Target, a redoxin domain-containing protein from Actinomycetes: IRGLHCPVCRKQLSELDKRLTDLREAGVGRVVAVSMESAERSAQLVEQWHLDNLPVAHGLSEEAARDWGLHLSHAIKDGEPDVFNEPGMFVLDQDGTLFWSSVASMPFGRPAVDDLIAGLRFVQKHDYPARGAA
Starting antibody, heavy-chain variable domain followed by light-chain variable domain: VH: EVQLVQSGAEVKKPGASVKVSCKASGYTFTNFIMYWVRQAPGQGLEWIGEIFPTFGAINFNEKFKSRATLTVDTSTSTAYLELSSLRSEDTAVYYCARDPENSYWGQGTLVTVSS VL: DIQMTQSPSSLSASVGDRVTITCKASQNVHGLLAWFQQKPGKAPKGLIYSANKLQSGVPSRFSGSGSGTDFTLTISSLQPEDFATYYCQQYGGQHFTFGQGTKVEIK

The predicted pose of the binder on its target:
Amino acid sequence: IRGLHCPVCRKQLSELDKRLTDLREAGVGRVVAVSMESAERSAQLVEQWHLDNLPVAHGLSEEAARDWGLHLSHAIKDGEPDVFNEPGMFVLDQDGTLFWSSVASMPFGRPAVDDLIAGLRFVQKHDYPARGAA
Amino acid sequence: EVQLVQSGAEVKKPGASVKVSCKASGYTFTNFIMYWVRQAPGQGLEWIGEIFPTFGAINFNEKFKSRATLTVDTSTSTAYLELSSLRSEDTAVYYCARDPENSYWGQGTLVTVSS
Amino acid sequence: DIQMTQSPSSLSASVGDRVTITCKASQNVHGLLAWFQQKPGKAPKGLIYSANKLQSGVPSRFSGSGSGTDFTLTISSLQPEDFATYYCQQYGGQHFTFGQGTKVEIK
Repeated sequence: IRGLHCPVCRKQLSELDKRLTDLREAGVGRVVAVSMESAERSAQLVEQWHLDNLPVAHGLSEEAARDWGLHLSHAIKDGEPDVFNEPGMFVLDQDGTLFWSSVASMPFGRPAVDDLIAGLRFVQKHDYPARGAA
Repeated sequence: EVQLVQSGAEVKKPGASVKVSCKASGYTFTNFIMYWVRQAPGQGLEWIGEIFPTFGAINFNEKFKSRATLTVDTSTSTAYLELSSLRSEDTAVYYCARDPENSYWGQGTLVTVSS
Repeated sequence: DIQMTQSPSSLSASVGDRVTITCKASQNVHGLLAWFQQKPGKAPKGLIYSANKLQSGVPSRFSGSGSGTDFTLTISSLQPEDFATYYCQQYGGQHFTFGQGTKVEIK
């Protein structure tokens, strides 16, 4: 996620926090939100957004964000960090191998939670393999 | 096969810092979270925090008031816990552990804080 | 944080007995619950993950069940090597938390 300054991130994470059982039933283990935010801003984010269940990790490095293919942005207004990552979603197998990814350069155009759950149920039902590996 | 080997026991004075290492082998270090747990003598288990080696991202127990620092060195497949401003109540065995769904634990490191 | 409460705190049982240990969470952990065995002077050893899945190399006499907030570890036929303290751990919430432990004594 982009960080505390992002209302779209707030909406997405609030929905994920409420849908963890559905994700579990669709075959997902642990769901974690990750950002380049500081420990202090991440704690504020968790408190202000009432993320009672969804774990939030902080301190994503610029190097790691680039290695995972996330886009980075500079601040364009007050209240934004000097540099921060744009959204990405990564689904990993139990051995840590990438199964599904979605990367955006804008705060918009993220996978809807219902679509993610439906896709994961399809994968589970049909033993559908990872695509995009060519 | 999978092994987590921790650094040796430490004796520290109050106010000092300690850095415990956890060297991983037998698996792809960056593919799994590493978390830290401590156990005071005769007590239960207390979670300190976790690090995602691939992302370098951290999630930790706020009880440590930023006294805890979790880092990794991916070139040596080693995780580190540093705890500063030590108090006598920090006396415990400190464990590193791999993700609960793929559970392996280090042998533990006794840290004794005494004046 | 999610509080984990184990019952009983301790128990005594004979070899061959069926042993049941329960763990209650203060809120839904979404099935992300693990069970660990710890012998004196040793590191914990993982037994169960995802509430009911057996870790590799763990004997089949160990099993886990439960969902939501209520979870159970069962040892179907207690063996002498099962003398240990058992802990549940939730990893579904913001922070990991452990139960207080259940000491299992043989005889």

The structures and the effects described here are all computed: they are likely predictions from a structural model, and none has been verified by experiment. Residues are numbered sequentially along each chain shown, so antibody positions may differ from standard schemes.

In the starting model, the antibody sat on a mixed surface of the target. The heavy-chain CDR-H2 loop covered a largely nonpolar patch, with Phe55 against target Val34, Leu60 and Trp68, Thr54 also on Trp68, and Phe52 on target Val32 and Ala57. Heavy-chain Ile58 paired with target His58 through backbone hydrogen bonds. Beside this patch lay a basic area: heavy-chain Glu50 formed a salt bridge with target Arg30, light-chain Phe96 packed on the same arginine, and light-chain Ser50 hydrogen-bonded to target Arg24. Light-chain His30 reached target Leu20 and Thr21, and heavy-chain Asn31 hydrogen-bonded to the backbone of target Asp95. Each candidate below was compared with the parent sequence, meaning the best design up to that point.

## Candidate 1: heavy-chain Glu101Arg

This CDR-H3 mutation was predicted to be deleterious, and the parent sequence stayed as it was. Glu101 had made only slight contact with target Gly29 and Gln94. The model could not place Arg101 reliably, so its new contacts are unknown. Reversing the charge close to the basic Arg30 may have been unfavorable.

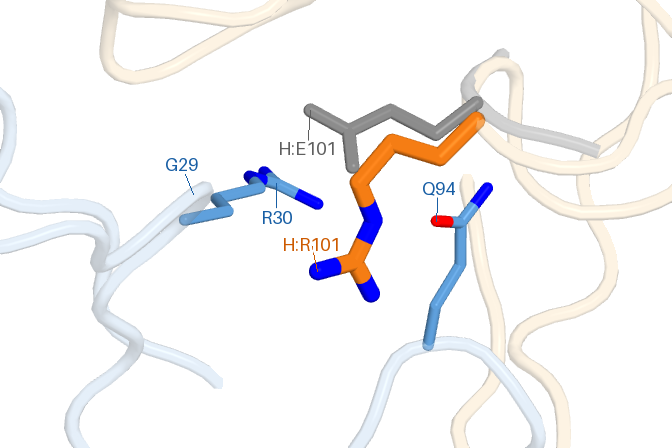
Heavy-chain Glu101Arg near target Gly29, Arg30 and Gln94, with the old side chain in gray, the new one in orange and the target's residues in blue. Only one of the repeated predictions is pictured each time, with dashes for its possible hydrogen bonds; only those that persist from model to model count as bonds in the text.

## Candidate 2: heavy-chain Asn102Asp with light-chain Gly31Tyr

Together, these mutations made the candidate far less likely to bind, by the model, and neither was kept. In the parent sequence, heavy-chain Asn102 lay lightly against target Gln94, and light-chain Gly31 lay lightly against target Arg24. Neither replacement was positioned with confidence. One added a negative charge and the other a large aromatic ring, but the pair cannot show which did the harm.

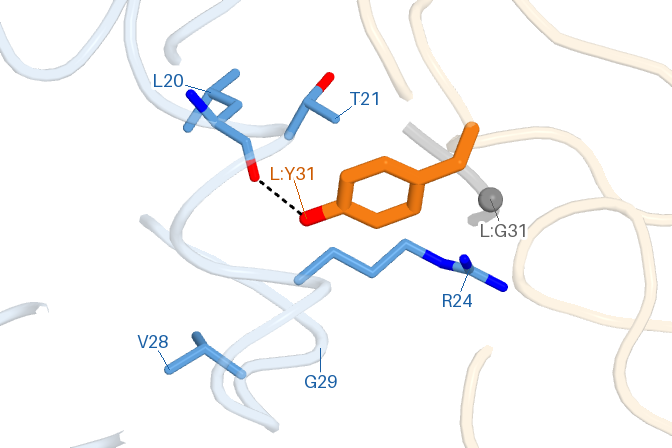
Light-chain Gly31Tyr near target Leu20, Thr21, Arg24, Val28 and Gly29.

## Candidate 3: heavy-chain Phe55Leu with light-chain Ser50Glu

Predicted affinity was higher with this pair, and both mutations were carried into a new parent sequence. Heavy-chain Leu55 kept the packing of Phe55 on target Val34, Leu60 and Trp68, and added a backbone hydrogen bond with target Ser61. Light-chain Glu50 replaced the hydrogen bond of Ser50 to target Arg24 with a salt bridge, which suits a basic residue. Some contacts were lost elsewhere, including that of light-chain Gln94 with target Val46. The gain belongs to the pair, not to either mutation alone.

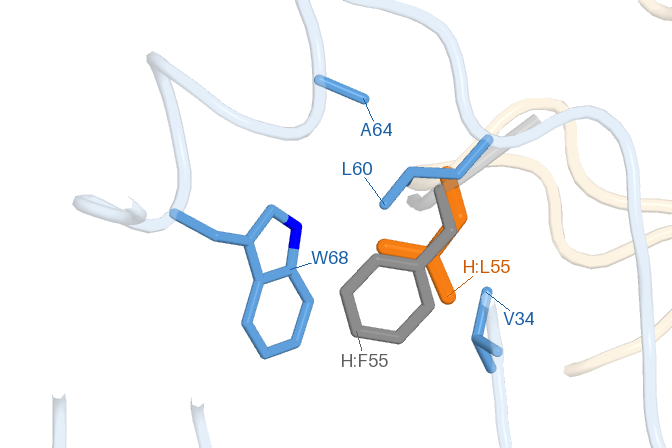
Heavy-chain Phe55Leu on the target patch of Val34, Leu60, Ala64 and Trp68.

## Candidate 4: heavy-chain Gly56Asn

The predicted effect was neutral, and Gly56 was retained. This CDR-H2 glycine only grazed target His58 and Gly59. Asn56 extended that light contact to target Leu60 and Ser61, while light-chain Gln27 lost its hydrogen bond to the backbone of target Asp52. The extra polar side chain probably gained too little contact to matter.

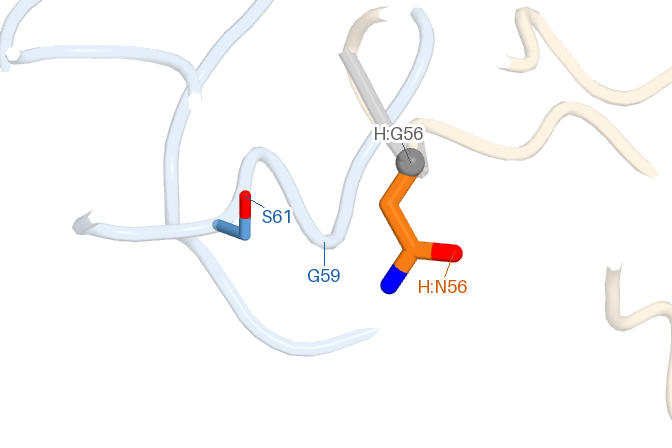
Heavy-chain Gly56Asn near target Gly59 and Ser61.

## Candidate 5: heavy-chain Leu55Tyr

By the score, this candidate was far inferior to the parent sequence, which kept Leu55. That leucine packed on target Val34, Leu60 and Trp68, and its backbone paired with target Ser61. Tyr55 had no reliable position in the model. A likely reason is that tyrosine brings a polar hydroxyl, as well as more bulk, to a mostly nonpolar patch.

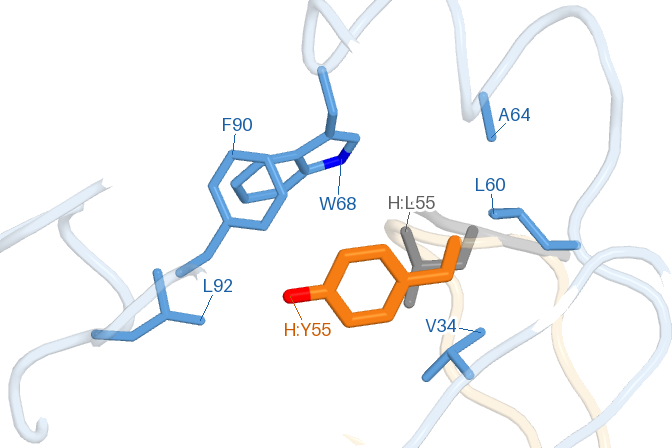
Heavy-chain Leu55Tyr near target Val34, Leu60, Ala64, Trp68, Phe90 and Leu92.

## Candidate 6: heavy-chain Glu50Asp with light-chain Glu50Asp

The modelled interaction became much weaker with both mutations, and both glutamates stayed. The heavy-chain glutamate had formed a salt bridge with target Arg30, and the light-chain one with target Arg24. Aspartate keeps the charge but is shorter, so it may not have reached its partner as well. The model gave neither aspartate a dependable position, and the two effects cannot be separated here.

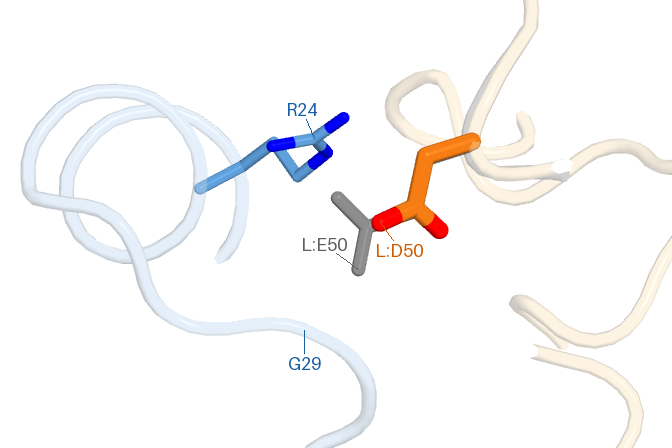
Light-chain Glu50Asp near target Arg24 and Gly29.

## Candidate 7: heavy-chain Asn102Leu

This single mutation was predicted to be strongly deleterious, so Asn102 remained. In the current parent sequence, the asparagine side chain hydrogen-bonded to the backbone of target Gln94. Leucine is of similar size but cannot form that bond, which probably explains much of the loss. Its own placement in the model was uncertain.

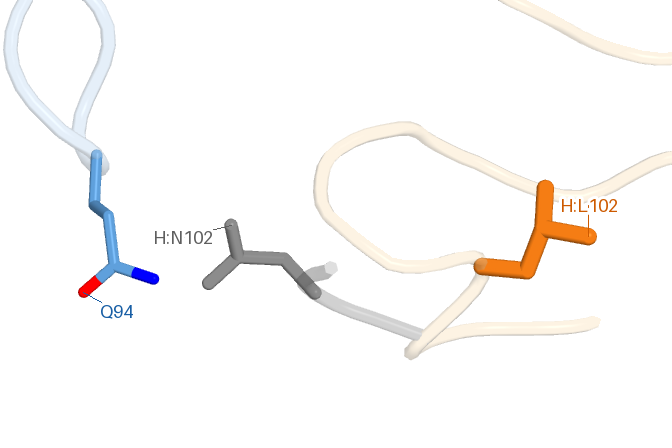
Heavy-chain Asn102Leu near target Gln94, with the variant laid onto the earlier design's pose.

## Candidate 8: light-chain Glu50Gly

Predicted affinity was essentially unchanged, and the parent sequence kept Glu50. The mutation removed the salt bridge and the packing on target Arg24, but the backbone of Gly50 hydrogen-bonded to the same arginine. That bond may have made up for the lost charge pair. In this setting, the acidic side chain appeared optional.

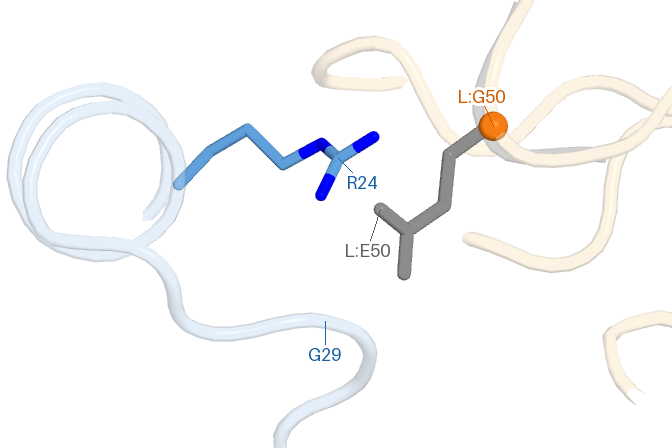
Light-chain Glu50Gly near target Arg24 and Gly29.

## Candidate 9: heavy-chain Phe32Gln

The model scored this CDR-H1 mutation as neutral, and Phe32 was retained. The aromatic ring had packed on target Asp95, whereas Gln32 only skimmed target Gln94 and Asp95. Meanwhile, the backbone of heavy-chain Glu101 gained a hydrogen bond to target Gln94. An aromatic ring has no strong claim to a place beside a charged residue, which may be why losing it cost so little.

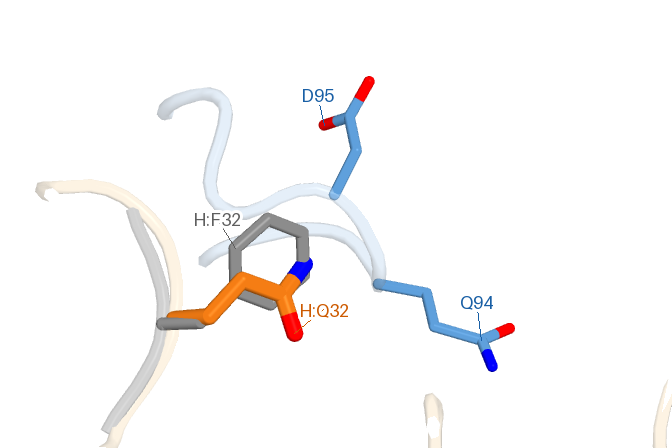
Heavy-chain Phe32Gln near target Gln94 and Asp95.

## Candidate 10: light-chain Phe96Glu

Binding was predicted to be far weaker, and Phe96 stayed in the parent sequence. This happened even though Glu96 exchanged packing on target Arg30 for a salt bridge with it, and light-chain Gln94 regained packing on target Val46. Heavy-chain Glu50 already supplied a negative charge to Arg30, so a second acid may have been redundant and costly to bury.

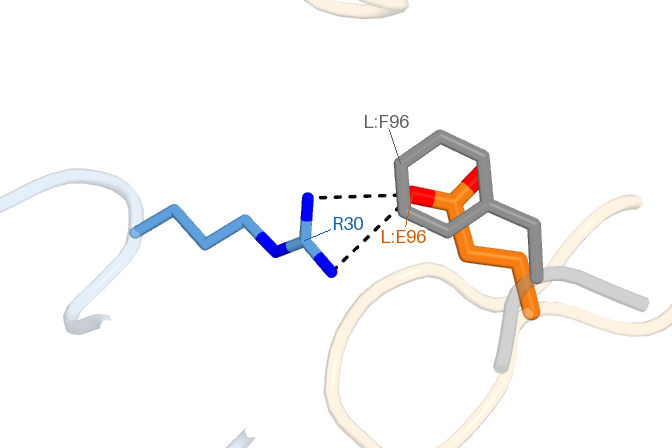
Light-chain Phe96Glu beside target Arg30.

## Candidate 11: heavy-chain Asn31Gly with heavy-chain Thr54Leu

The pair was less likely to bind than the parent sequence, by the model, and was not carried forward. Gly31 lost the side-chain hydrogen bond to the backbone of target Asp95, leaving only slight contact with target Leu92 and Gly96. Leu54 still packed on target Trp68, as Thr54 had. The lost hydrogen bond is a plausible cause, but the leucine may have contributed.

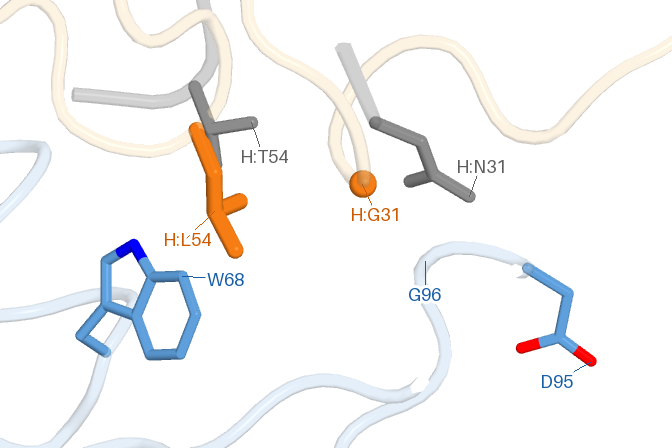
Heavy-chain Asn31Gly and Thr54Leu near target Trp68, Asp95 and Gly96.

## Candidate 12: heavy-chain Thr54Ser

This mutation was predicted to be beneficial, and Ser54 entered the parent sequence. The smaller residue still packed on target Trp68, while light-chain Gln94 gained a hydrogen bond to the backbone of target Leu54. Serine may simply have fitted with less crowding beside the bulky tryptophan, though the contacts at position 54 hardly changed.

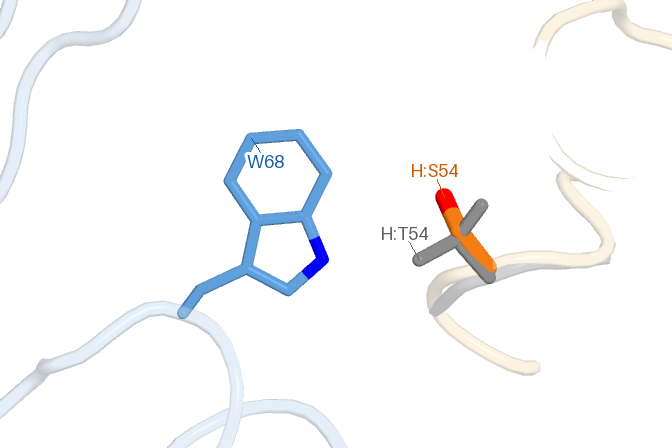
Heavy-chain Thr54Ser beside target Trp68.

## Candidate 13: heavy-chain Glu50His with light-chain His30Lys

With both mutations, predicted affinity was much lower, and the parent sequence was left unchanged. Heavy-chain Glu50 had formed the salt bridge with target Arg30. Light-chain His30 had packed on target Leu20 and hydrogen-bonded to target Thr21, with its backbone bonding to target Arg24. Neither new side chain was placed with confidence. Removing an acid and adding a base near target arginines probably worsened the charge balance, but the shares are unknown.

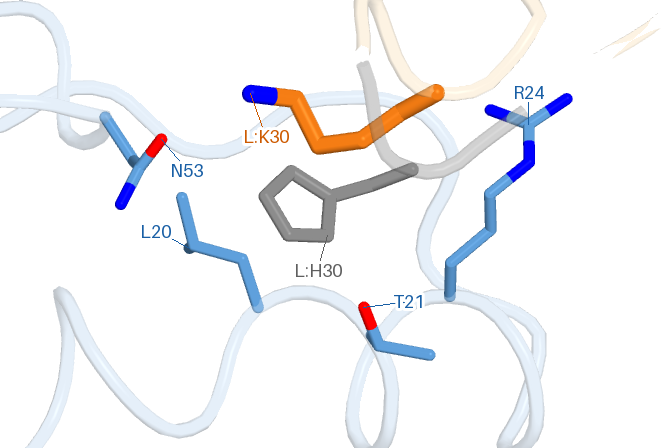
Light-chain His30Lys near target Leu20, Thr21, Arg24 and Asn53.

## Candidate 14: heavy-chain Asp99Ser with light-chain Phe96Gln

This pair was superior by the score, and both mutations joined the parent sequence. Heavy-chain residue 99 had no lasting contact with the target before or after. Light-chain Gln96 kept only a light touch on target Arg30, where Phe96 had packed. The backbone of heavy-chain Glu101 gained a hydrogen bond to target Gln94, but light-chain Gln94 lost bonds to the backbones of target Leu51 and Leu54. These contacts do not clearly explain the gain, nor do they divide it between the mutations.

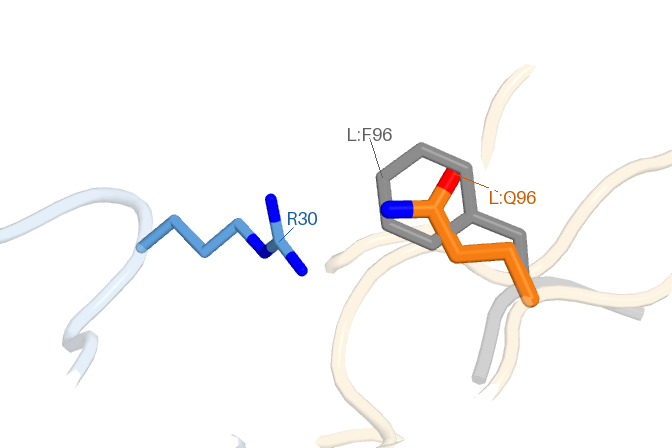
Light-chain Phe96Gln beside target Arg30.

## Candidate 15: heavy-chain Leu55Val with light-chain Leu32Phe

The modelled interaction weakened, and both leucines were kept. Val55 still packed on target Leu60 and Trp68 but no longer on Val34, as might be expected of a shorter side chain. Light-chain Phe32 held target Arg24 and Gly29 but lost Arg30. The salt bridge of light-chain Glu50 with Arg24 also disappeared. New packing elsewhere, including heavy-chain Ile33 on Arg30, did not compensate, and the blame cannot be assigned to one mutation.

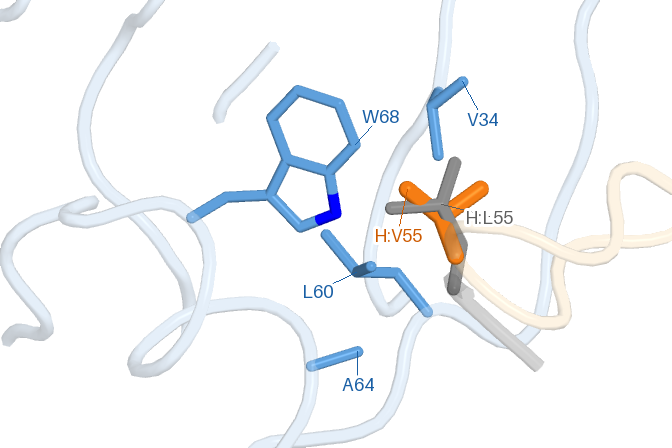
Heavy-chain Leu55Val on the target patch of Val34, Leu60, Ala64 and Trp68.

## Candidate 16: light-chain Tyr49Val

Predicted to be deleterious, this framework mutation was not adopted. Tyr49 had only brushed target Gln94, and Val49 had no steady contact with the target at all. The backbone hydrogen bond from heavy-chain Glu101 to Gln94 was lost as well. Replacing a large aromatic residue with a small one may have loosened the support for this edge of the interface.

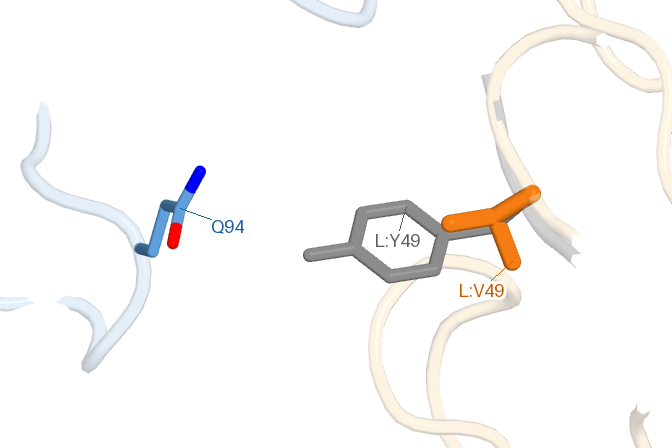
Light-chain Tyr49Val near target Gln94.

## Candidate 17: heavy-chain Ser54Thr with heavy-chain Leu55Phe

Restoring these two starting residues was predicted to lower affinity, so Ser54 and Leu55 stayed. Thr54 packed on target Trp68 and also hydrogen-bonded to it, yet the candidate was still inferior. Phe55 kept target Leu60 and Trp68 but lost Val34. The added bulk of both residues may have fitted this patch less well, although their effects were not separated.

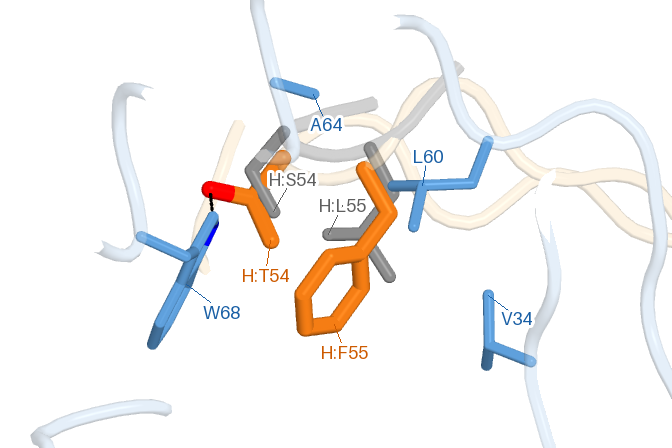
Heavy-chain Ser54Thr and Leu55Phe near target Val34, Leu60, Ala64 and Trp68.

## The best design

The overall best was the sequence from candidate 14, predicted to be far better than the starting antibody. It carried heavy-chain Ser54, Leu55 and Ser99, and light-chain Glu50 and Gln96.

Best design, heavy-chain variable domain followed by light-chain variable domain: VH: EVQLVQSGAEVKKPGASVKVSCKASGYTFTNFIMYWVRQAPGQGLEWIGEIFPSLGAINFNEKFKSRATLTVDTSTSTAYLELSSLRSEDTAVYYCARSPENSYWGQGTLVTVSS VL: DIQMTQSPSSLSASVGDRVTITCKASQNVHGLLAWFQQKPGKAPKGLIYEANKLQSGVPSRFSGSGSGTDFTLTISSLQPEDFATYYCQQYGGQHQTFGQGTKVEIK

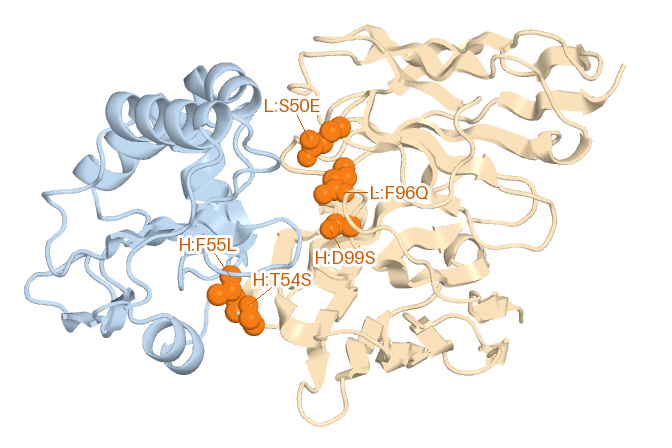
The whole modelled complex, with the target in pale blue, the antibody in pale orange and the side chains that differ from the start as orange spheres.

## What this target wants from a binder

The predictions favor a compact, nonpolar CDR-H2 tip over target Val34, Leu60 and Trp68. At heavy-chain position 55, leucine looked best: tyrosine was strongly disfavored on its own, while valine and phenylalanine fell behind only in pairs. At position 54, small serine beat threonine directly, and an extra hydrogen bond to Trp68 did not rescue threonine when it returned with Phe55.

Near target Arg30, they favor keeping heavy-chain Glu50. Both candidates that changed it did far worse, though each carried a second mutation. More acid was not better: glutamate at light-chain position 96 was strongly disfavored, whereas uncharged glutamine was accepted in a successful pair. At light-chain position 50, the salt bridge with target Arg24 looked dispensable, since glycine did equally well.

Around target Gln94 and Asp95, heavy-chain Asn102 deserves protection for its hydrogen bond to the target backbone, and Asn31 probably does too. Arginine at heavy-chain position 101 and valine at light-chain position 49 are best avoided. Heavy-chain positions 32 and 56 tolerated the changes tried, which makes them reasonable places to explore. Light-chain His30 and Leu32 are safer left alone, though they were changed only alongside other mutations.